The target is S-adenosylhomocysteine hydrolase from Pseudomonadota.

Target sequence: MKLEDRMIRSIKQRAGLVVLRADFSKMGSDSQVGRVLARFVEDGMLIRVSKGAFAKTRINKFTGKPTPAGTLEMIAAELFRKLKISVEPSSLVSEYNSGKSTQLPMGATVNTGRRRISRKVTVGNSTLTYEKNSRRAEV

Starting antibody Fv, with each chain numbered sequentially: VH: QITLKESGPTLVKPTQTLTLTCTFSGFSLSTSDSAISWIRQPPGKALEWLASINSKDKKLNNPSLKSRLTVTKDTSKNQVVLTMTNMDPVDTATYYCARDLSIDGAVYKMDIWGQGTLVTVSS VL: DIQMTQSPSSLSTSVGDRVTITCRASQDIEVALAWYQQKPGKAPKLLIYAAAMLHSGVASRFSGSGSGTDFTFTISSLQPEDVATYFCQQTHFEADTFGQGTKLEIK

Structure prediction before any mutation:
């Protein structure tokens, strides 16, 4: 079975939305895997969302064309879990969920605490924003 | 605040054409990546999706009803209009419009619904 | 055309109990499933989208899980205000399809 066919089978059998280049390190060389992943992006099977990270696609019901299979929030959450990077809900989301604010959160924002996270995560025209631990020392 | 409201006749005779208007405020289809969807619910029964129209004037119709349905929009008035031909007593239902919000082009959710309007089809 | 089958059709349980409702799709819909609450005389209210994402302003006792064809909706601790009918909806295919509903009552 060719490398491409093995990678397609692996992607279809995996739960979740996010595929890392590292997920295929045992299937072929970095250059071979990279070329196959680039082809999957060109063909619309995957979209590139971050360095070394891809998301699955689905067919949009209105356009009939490939679209991300999940939202930026969903993809970022899965990506950080796979990278073992801890993040928290944004302060606006936390305040809204606790009833401290009536302002609905907009966009995908995560709280990085005191950690330095600068990774760019993009889905379509949306880019993940980061909020540092501005609410520490709360009462 | 985002609101949707259905308006139109509440009583229609068999074979007549039903025209319902969804008027919404607090958002614009021309500036959002979302749709307005029409859904009906016969008394005591399940919800049935009828039709949708998105910001780019793409239209989807329930295939079991598609010859009877027309959906159009007037962006300047924040209105979406559903027309359903050849009404029959089995079409008696509460008719809803809802915002079918697109998130990143990937996921849709009907996050805001109108209160609904009961349309009775009888002689 | 895709069929959505909910189970059970009705459920009667006590305040504080854990409630589980299931929804089965006739075809693979990935995670494109939403859950709605509907009280008598009212429009449906969105609770959960994309199978497991809690809609803004919805209480954390509501949750969803599943992918593919089998989905579960859970209320961790039933409250009196949760008496309603609950519907699932697939949004994967062009023709959005709703389940028949599950009527939830308190004993």
């Amino acid at each position: 079975m060719k490398l491409e066919d093995r990678m397609i089978r692996s992607i279809k059998q995996r739960a979740g939305l996010v595929v890392l280049r590292a997920d295929f390190s045992k299937m072929g060389s970095d250059s071979q895997v990279g070329r196959v992943l680039a082809r999957f992006v060109e063909d619309g099977m995957l979209i590139r969302v971050s360095k070394g990270a891809f998301a699955k696609t689905r067919i949009n019901k209105f356009t009939g064309k490939p679209t991300p299979a999940g939202t930026l929030e969903m993809i970022a959450a899965e990506l950080f879990r796979k990278l073992k990077i801890s993040v928290e809900p944004s302060s606006l989301v936390s305040e809204y969920n606790s009833g401290k604010s009536t302002q609905l959160p907009m966009g995908a924002t995560v709280n990085t605490g005191r950690r330095r996270i600068s990774r760019k995560v993009t889905v379509g025209n949306s880019t993940l924003t980061y909020e540092k631990n501005s609410r520490r020392a709360e009462v | 605040q985002i609101t949707l409201k259905e308006s139109g006749p509440t009583l229609v005779k068999p074979t007549q054409t039903l025209t319902l208007t969804c008027t919404f405020s607090g958002f614009s289809l021309s500036t959002s990546d979302s749709a307005i969807s029409w859904i009906r619910q016969p008394p005591g029964k399940a919800l049935e999706w009828l039709a949708s129209i998105n910001s780019k004037d793409k239209k989807l119709n329930n295939p079991s009803l598609k010859s009877r349905l027309t959906v159009t929009k007037d962006t300047s008035k924040n209105q979406v209009v559903l027309t359903m031909t050849n009404m029959d007593p089995v079409d008696t239902a509460t008719y809803y419009c809802a915002r079918d919000l697109s998130i990143d082009g990937a996921v849709y959710k009907m996050d805001i619904w109108g209160q609904g309007t009961l349309v009775t089809v009888s002689s | 055309d895709i069929q959505m089958t909910q189970s059970p059709s009705s459920l009667s349980t006590s305040v504080g109990d854990r409630v589980t409702i299931t929804c089965r799709a006739s075809q693979d819909i990935e995670v494109a499933l939403a859950w709605y609450q509907q009280k008598p005389g009212k429009a449906p209210k969105l609770l959960i989208y994309a199978a497991a994402m809690l809609h803004s302003g919805v209480a954390s006792r509501f949750s969803g899980s599943g992918s593919g064809t089998d989905f579960t909706f859970t209320i961790s601790s039933l409250q009196p205000e949760d008496v309603a009918t609950y519907f699932c909806q697939q949004t994967h295919f062009e023709a959005d399809t709703f389940g028949q509903g599950t009527k939830l009552e308190i004993k």

None of these antibodies has been made or assayed, so every structure and binding effect is a prediction.

## Design 1: light 50 and 96

Leucine in place of light Ala50, with glutamine in place of light Asp96, gives a large predicted loss against the starting design, which remains the current lead. Ala50 sits against target Met74, and Asp96 forms a salt bridge with target Lys61. Leucine may be too bulky for the first site, and glutamine removes the charge from the second. The variant has no reliable modelled pose, and either mutation could be responsible.

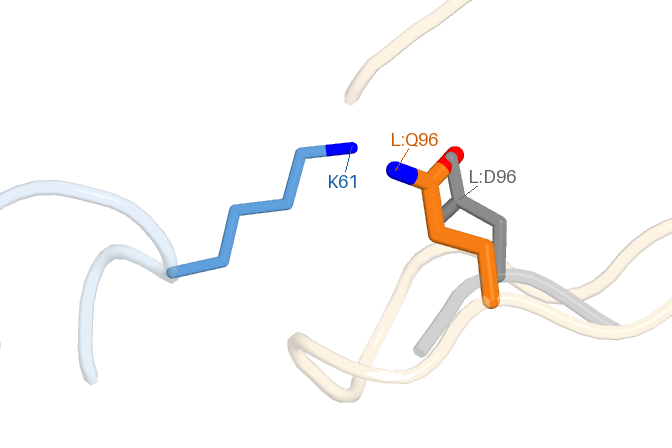
Glutamine in place of light Asp96 near target Lys61, overlaid on the earlier pose, with the old side chain gray, the new one orange and target residues blue. Each close-up shows one of several predicted models, with close polar atoms joined by dashes; the text goes by what most predictions agree on, which may be fewer bonds.

## Design 2: heavy 60 and light 93

With glutamate in place of heavy Leu60 and asparagine in place of light Phe93, the design ranks far lower than the current lead. Leu60 rests against target Lys61 and Phe62, while Phe93 only grazes Lys61. The new contacts are uncertain. Glutamate might look like a good partner for lysine, but putting a charge beside the Phe62 ring probably sacrifices hydrophobic packing. Losing light Phe93 may add to the cost.

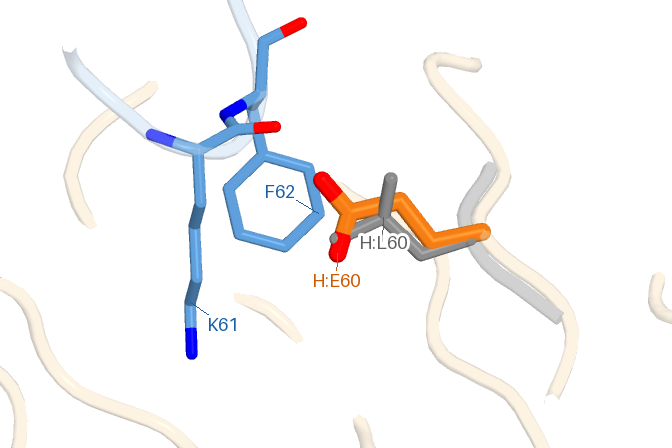
Glutamate in place of heavy Leu60, overlaid on the earlier pose beside target Lys61 and Phe62.

## Design 3: heavy 107 and light 56

Asparagine in place of heavy Val107, together with glutamate in place of light Ser56, is predicted to be very damaging. In the current lead, Val107 contacts target Thr71 and Ser56 contacts target Tyr96. Both replacements are more polar and may be costly to bury, although the variant cannot be placed well enough to check this.

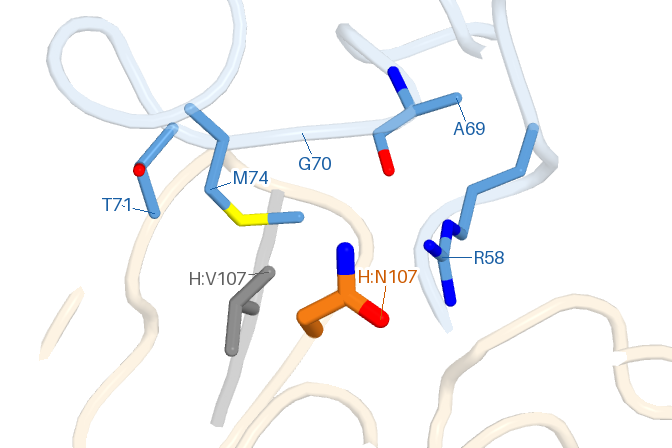
Asparagine in place of heavy Val107, overlaid on the earlier pose near target Gly70, Thr71 and Met74.

## Design 4: heavy 108 and light 92

This design has threonine in place of heavy Tyr108 and glutamate in place of light His92, and it scores far below the current lead. Tyr108 hydrogen bonds to target Asn60 and lies against Lys61 and Phe62, whereas His92 just brushes target Arg58. No dependable pose emerges. Threonine is probably too short to do the tyrosine's work, but its effect cannot be separated from the glutamate's.

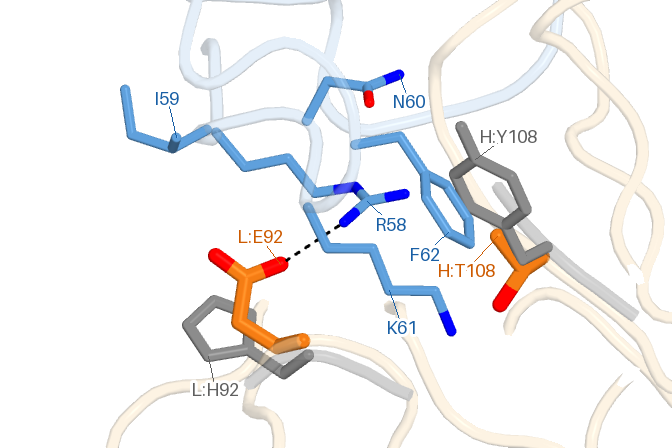
Threonine in place of heavy Tyr108 and glutamate in place of light His92, with target Arg58 through Phe62.

## Design 5: heavy 104

Predicted affinity is lower with serine in place of heavy Asp104. This CDR-H3 aspartate touches target Thr71 and hydrogen bonds to target Ser126 and the Leu72 backbone. Serine only skims target Gly70 and Thr71, and the antibody shifts. Heavy Ser102 gains a hydrogen bond to target Asn60, but heavy Gly105 loses its backbone bond to target Thr67. The new arrangement apparently does not repay what is lost.

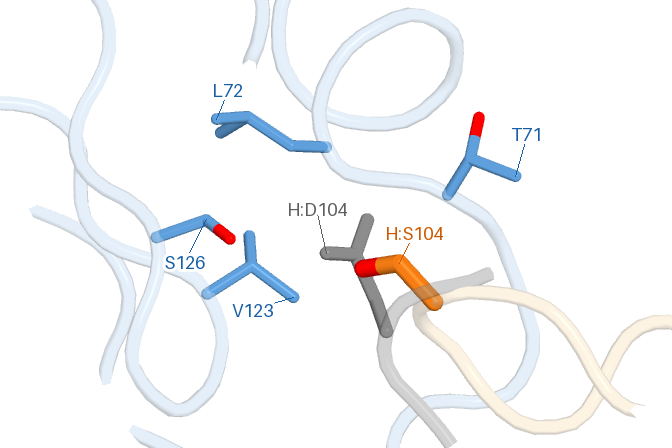
Serine in place of heavy Asp104, with target Thr71, Leu72, Val123 and Ser126.

## Design 6: heavy 100

Glycine in place of heavy Asp100 brings a large predicted loss. In the current lead, Asp100 joins light Asp96 in pairing with target Lys61. Glycine removes that charge and may also loosen the base of CDR-H3. Without a trustworthy pose, it is unclear which effect matters more.

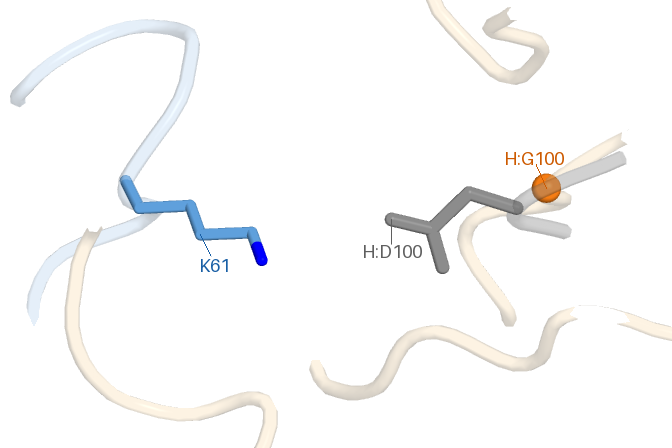
Glycine in place of heavy Asp100, beside target Lys61.

## Design 7: heavy 104 and 108

Combining serine in place of heavy Asp104 with threonine in place of heavy Tyr108 ranks far lower than the current lead. The pair removes the side chains that hydrogen bond to target Leu72, Ser126 and Asn60, and no clear binding mode remains. Serine alone costs less, which suggests that the tyrosine, with its ring against target Lys61 and Phe62, makes a contribution of its own.

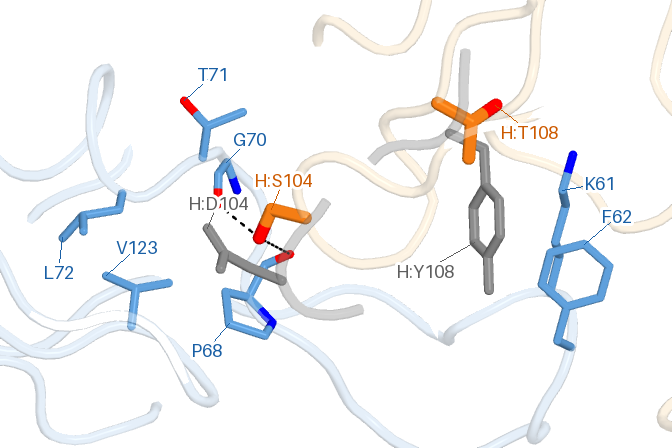
Serine in place of heavy Asp104 and threonine in place of heavy Tyr108, near target Lys61, Phe62, Thr71 and Leu72.

## Design 8: heavy 104

Threonine in place of heavy Asp104 is predicted to be severely damaging. Like serine, it lacks the carboxylate that suits the hydrogen bond donors of target Ser126 and the Leu72 backbone. Its branched side chain might also strain the loop, but the pose is too uncertain to explain why it fares worse than serine.

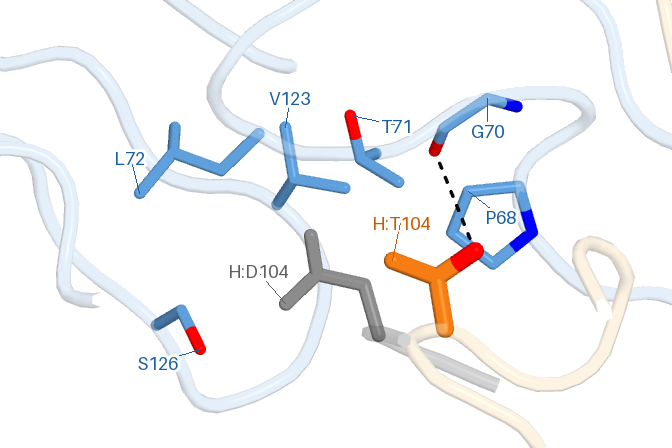
Threonine in place of heavy Asp104, near target Thr71, Leu72 and Ser126.

## Design 9: heavy 52 and 105

With tryptophan in place of heavy Ser52 and tyrosine in place of heavy Gly105, predicted affinity is much lower. Ser52 is one of several residues surrounding target Phe62, and the Gly105 backbone hydrogen bonds to target Asn60 and Thr67. A large ring could crowd either close approach, though there is no reliable structure to show a clash.

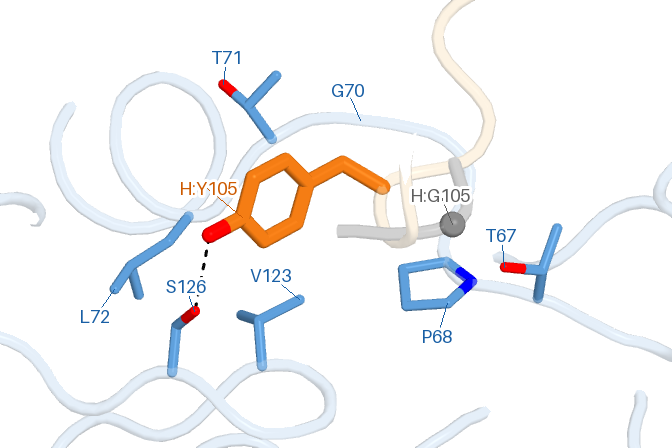
Tyrosine in place of heavy Gly105, near target Thr67, Pro68 and Gly70.

## Design 10: heavy 52 and light 96

Methionine in place of heavy Ser52, paired with valine in place of light Asp96, scores far below the current lead. Valine cannot keep the salt bridge to target Lys61, and methionine may overfill the space beside target Phe62. The pose is again unresolved. Both positions have now appeared in two losing pairs, which is suggestive but isolates neither.

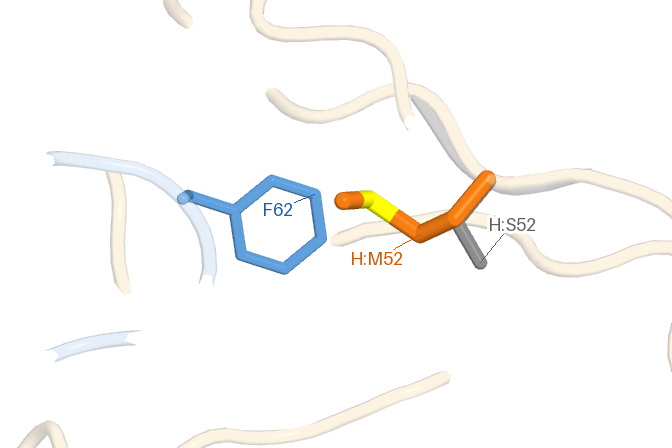
Methionine in place of heavy Ser52, overlaid on the earlier pose beside target Phe62.

## Design 11: light 30

Leucine in place of light Glu30 gives a predicted gain and becomes the current lead. The glutamate's salt bridge with target Arg58 gives way to glancing contacts with target Leu17, Lys56, Thr57, Arg58 and Ala69, and neighbouring light Val31 settles against Leu17. Elsewhere, heavy Asp104 loses its contacts with target Thr71 and Ser126, and light Ser56 eases away from target Tyr96.

A surface salt bridge can be worth little, because water solvates both partners well. This patch may prefer a nonpolar neighbour, although such faint contacts only partly explain the gain.

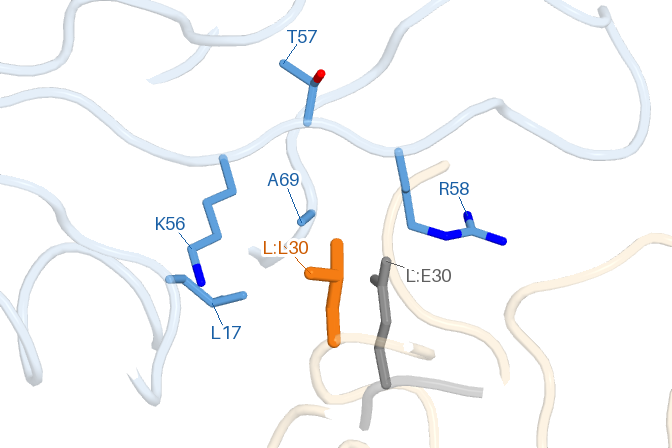
Leucine in place of light Glu30, with target Leu17, Lys56, Thr57, Arg58 and Ala69.

## Design 12: heavy 54 and light 92

Adding methionine in place of heavy Asn54 and glutamine in place of light His92 produces a large predicted loss, so neither is kept. Methionine touches target Phe62 as the asparagine does. Glutamine stays against target Arg58, but hydrogen bonds through its side chain where the current lead's histidine uses its backbone. Heavy Ser52 loses contact with Phe62, while heavy Tyr108 gains a bond to the target Lys61 backbone. Methionine may disturb the fit around Phe62, but these modest changes do not account for the size of the loss.

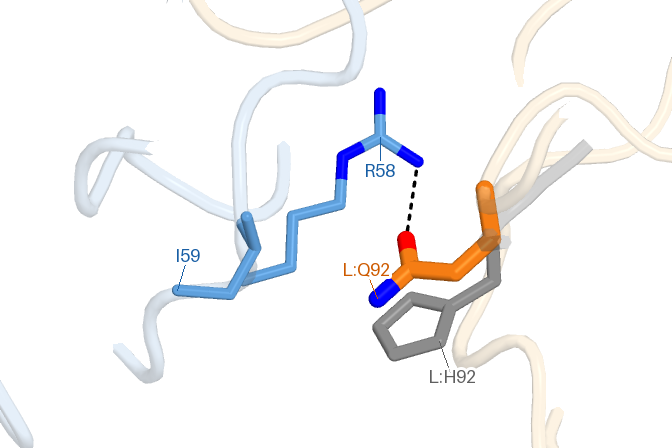
Glutamine in place of light His92, with target Arg58 and Ile59.

## Design 13: heavy 106 and light 91

Serine in place of heavy Ala106, with aspartate in place of light Thr91, is predicted to be advantageous, and both join Leu30 in the current lead. Each position keeps its backbone hydrogen bond to target Arg58. Serine turns a packing contact with target Gly70 into a hydrogen bond to its backbone, and aspartate adds a salt bridge to Arg58. Heavy Asp104 also regains its bond to target Ser126.

Arg58 thus has an acidic partner again, now from CDR-L3. Both mutations add a polar interaction with little change in bulk, and either or both could supply the gain.

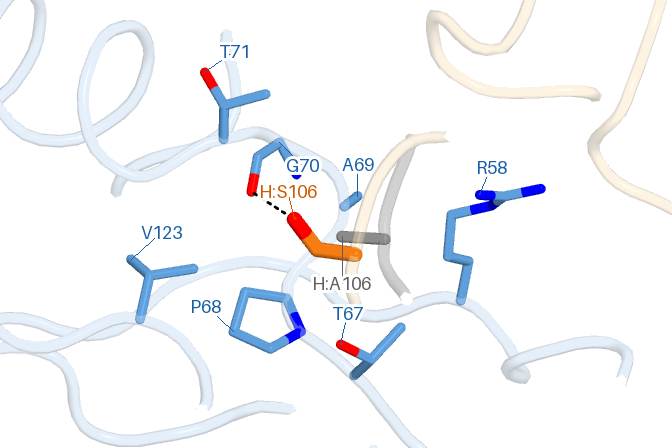
Serine in place of heavy Ala106, near target Arg58, Thr67, Pro68 and Gly70.

## Design 14: heavy 56 and 103, light 92

This design carries asparagine in place of heavy Lys56, histidine in place of heavy Ile103 and tyrosine in place of light His92. It ranks higher, and all three pass into the current lead. Heavy position 56 has no consistent target contact before or after, and histidine lies against target Thr71 just as isoleucine does. Tyrosine keeps the packing against target Arg58 and adds a backbone hydrogen bond to it.

CDR-H3 also changes partners. Heavy Asp104 leaves target Leu72 and bonds through its backbone to target Asn60 and Thr67, while the heavy Gly105 backbone reaches Arg58. Heavy Asp100 loses its salt bridge to target Lys61, so that pairing appears dispensable here. Aromatic rings pack well against arginine, and a better fit around Arg58 could explain the gain, but no single mutation can be credited.

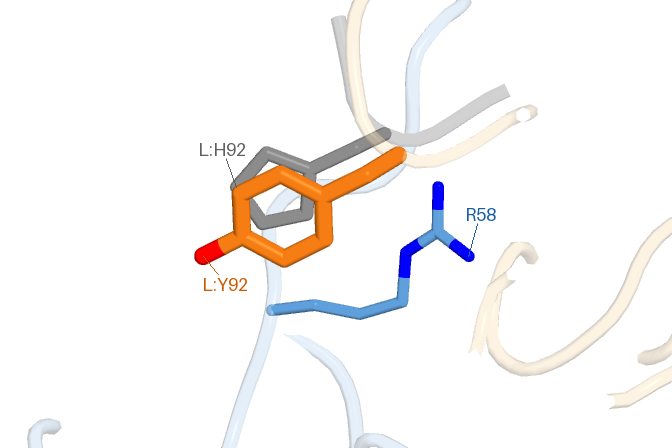
Tyrosine in place of light His92, beside target Arg58.

## Design 15: heavy 104, light 56 and 92

Predicted affinity is far lower with leucine in place of heavy Asp104, arginine in place of light Ser56 and proline in place of light Tyr92. Leucine finds target Val123 but gives up the backbone bonds to target Asn60 and Thr67. Arginine makes fuller contact with target Tyr96 than serine does, while proline loses hold of target Arg58. The pose shifts, and hydrogen bonds from heavy Gly105 to Arg58 and heavy Ser106 to Thr67 also disappear. The added packing seems a poor trade for this network.

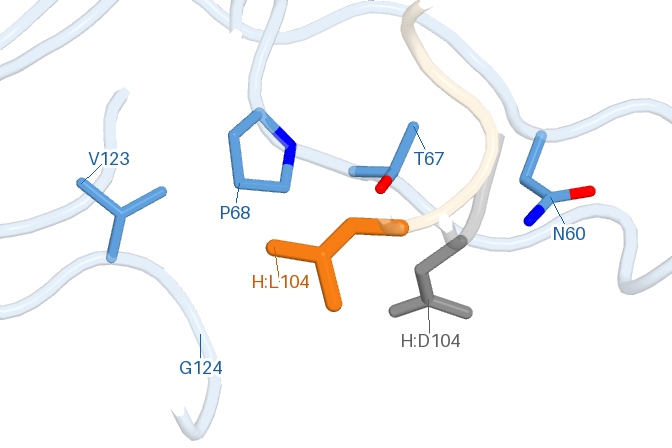
Leucine in place of heavy Asp104, near target Asn60, Thr67 and Val123.

## Design 16: heavy 104 and 105

Lysine in place of heavy Asp104, with arginine in place of heavy Gly105, scores below the current lead. Lysine loses the backbone bonds to target Asn60 and Thr67 and only grazes target Gly107. The backbone at heavy 105 switches from target Arg58 to Thr67. Despite some new contacts elsewhere, heavy His103 leaves target Thr71, and heavy Ser106 loses its hydrogen bonds to target Thr67 and Pro68. Two long, positive side chains probably disrupt how this loop sits.

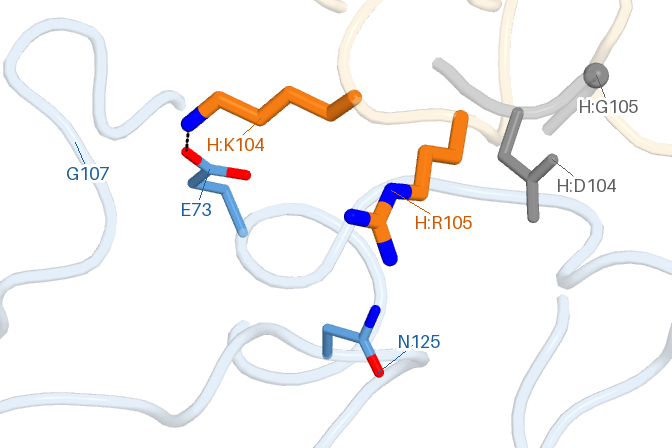
Lysine in place of heavy Asp104 and arginine in place of heavy Gly105, with the earlier binder overlaid on the new pose near target Glu73, Gly107 and Asn125.

## The best design and what the target wants

Design 14 is the best overall, ranking far higher than the start with a confidently predicted interface. It carries heavy Asn56, His103 and Ser106, and light Leu30, Asp91 and Tyr92.

Final sequence: VH: QITLKESGPTLVKPTQTLTLTCTFSGFSLSTSDSAISWIRQPPGKALEWLASINSNDKKLNNPSLKSRLTVTKDTSKNQVVLTMTNMDPVDTATYYCARDLSHDGSVYKMDIWGQGTLVTVSS VL: DIQMTQSPSSLSTSVGDRVTITCRASQDILVALAWYQQKPGKAPKLLIYAAAMLHSGVASRFSGSGSGTDFTFTISSLQPEDVATYFCQQDYFEADTFGQGTKLEIK

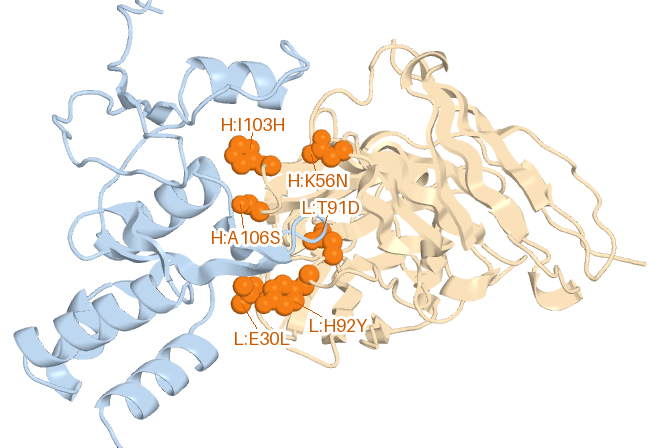
The whole final complex, with the target pale blue, the binder pale orange and side chains that differ from the start as orange spheres.

The predictions favor a binder built around target Arg58, Lys61 and Phe62. Phe62 is enclosed by heavy Ala35, Ser52, Asn54, Lys58, Leu60 and Tyr108, and the better designs keep heavy 52 and 54 compact, 60 hydrophobic and 108 aromatic. Lys61 keeps an acidic partner in light Asp96. Arg58 is best served by an acid at light 91 and an aromatic ring at light 92, with leucine favored over glutamate at nearby light 30.

Along target Thr67 to Met74, the favored CDR-H3 offers hydrogen bonds from heavy Asp104 and Ser106, glycine between them, and packing from His103 and Val107. Light Ala50 and Met53 add nonpolar cover for Met74.

The predictions argue against bulk at heavy 52 or 105, polar replacements for the hydrophobic contacts, and proline at light 92, though these warnings all come from combined mutations. The clearest evidence, from single mutations, favors keeping aspartate at heavy 100 and 104 and placing leucine at light 30.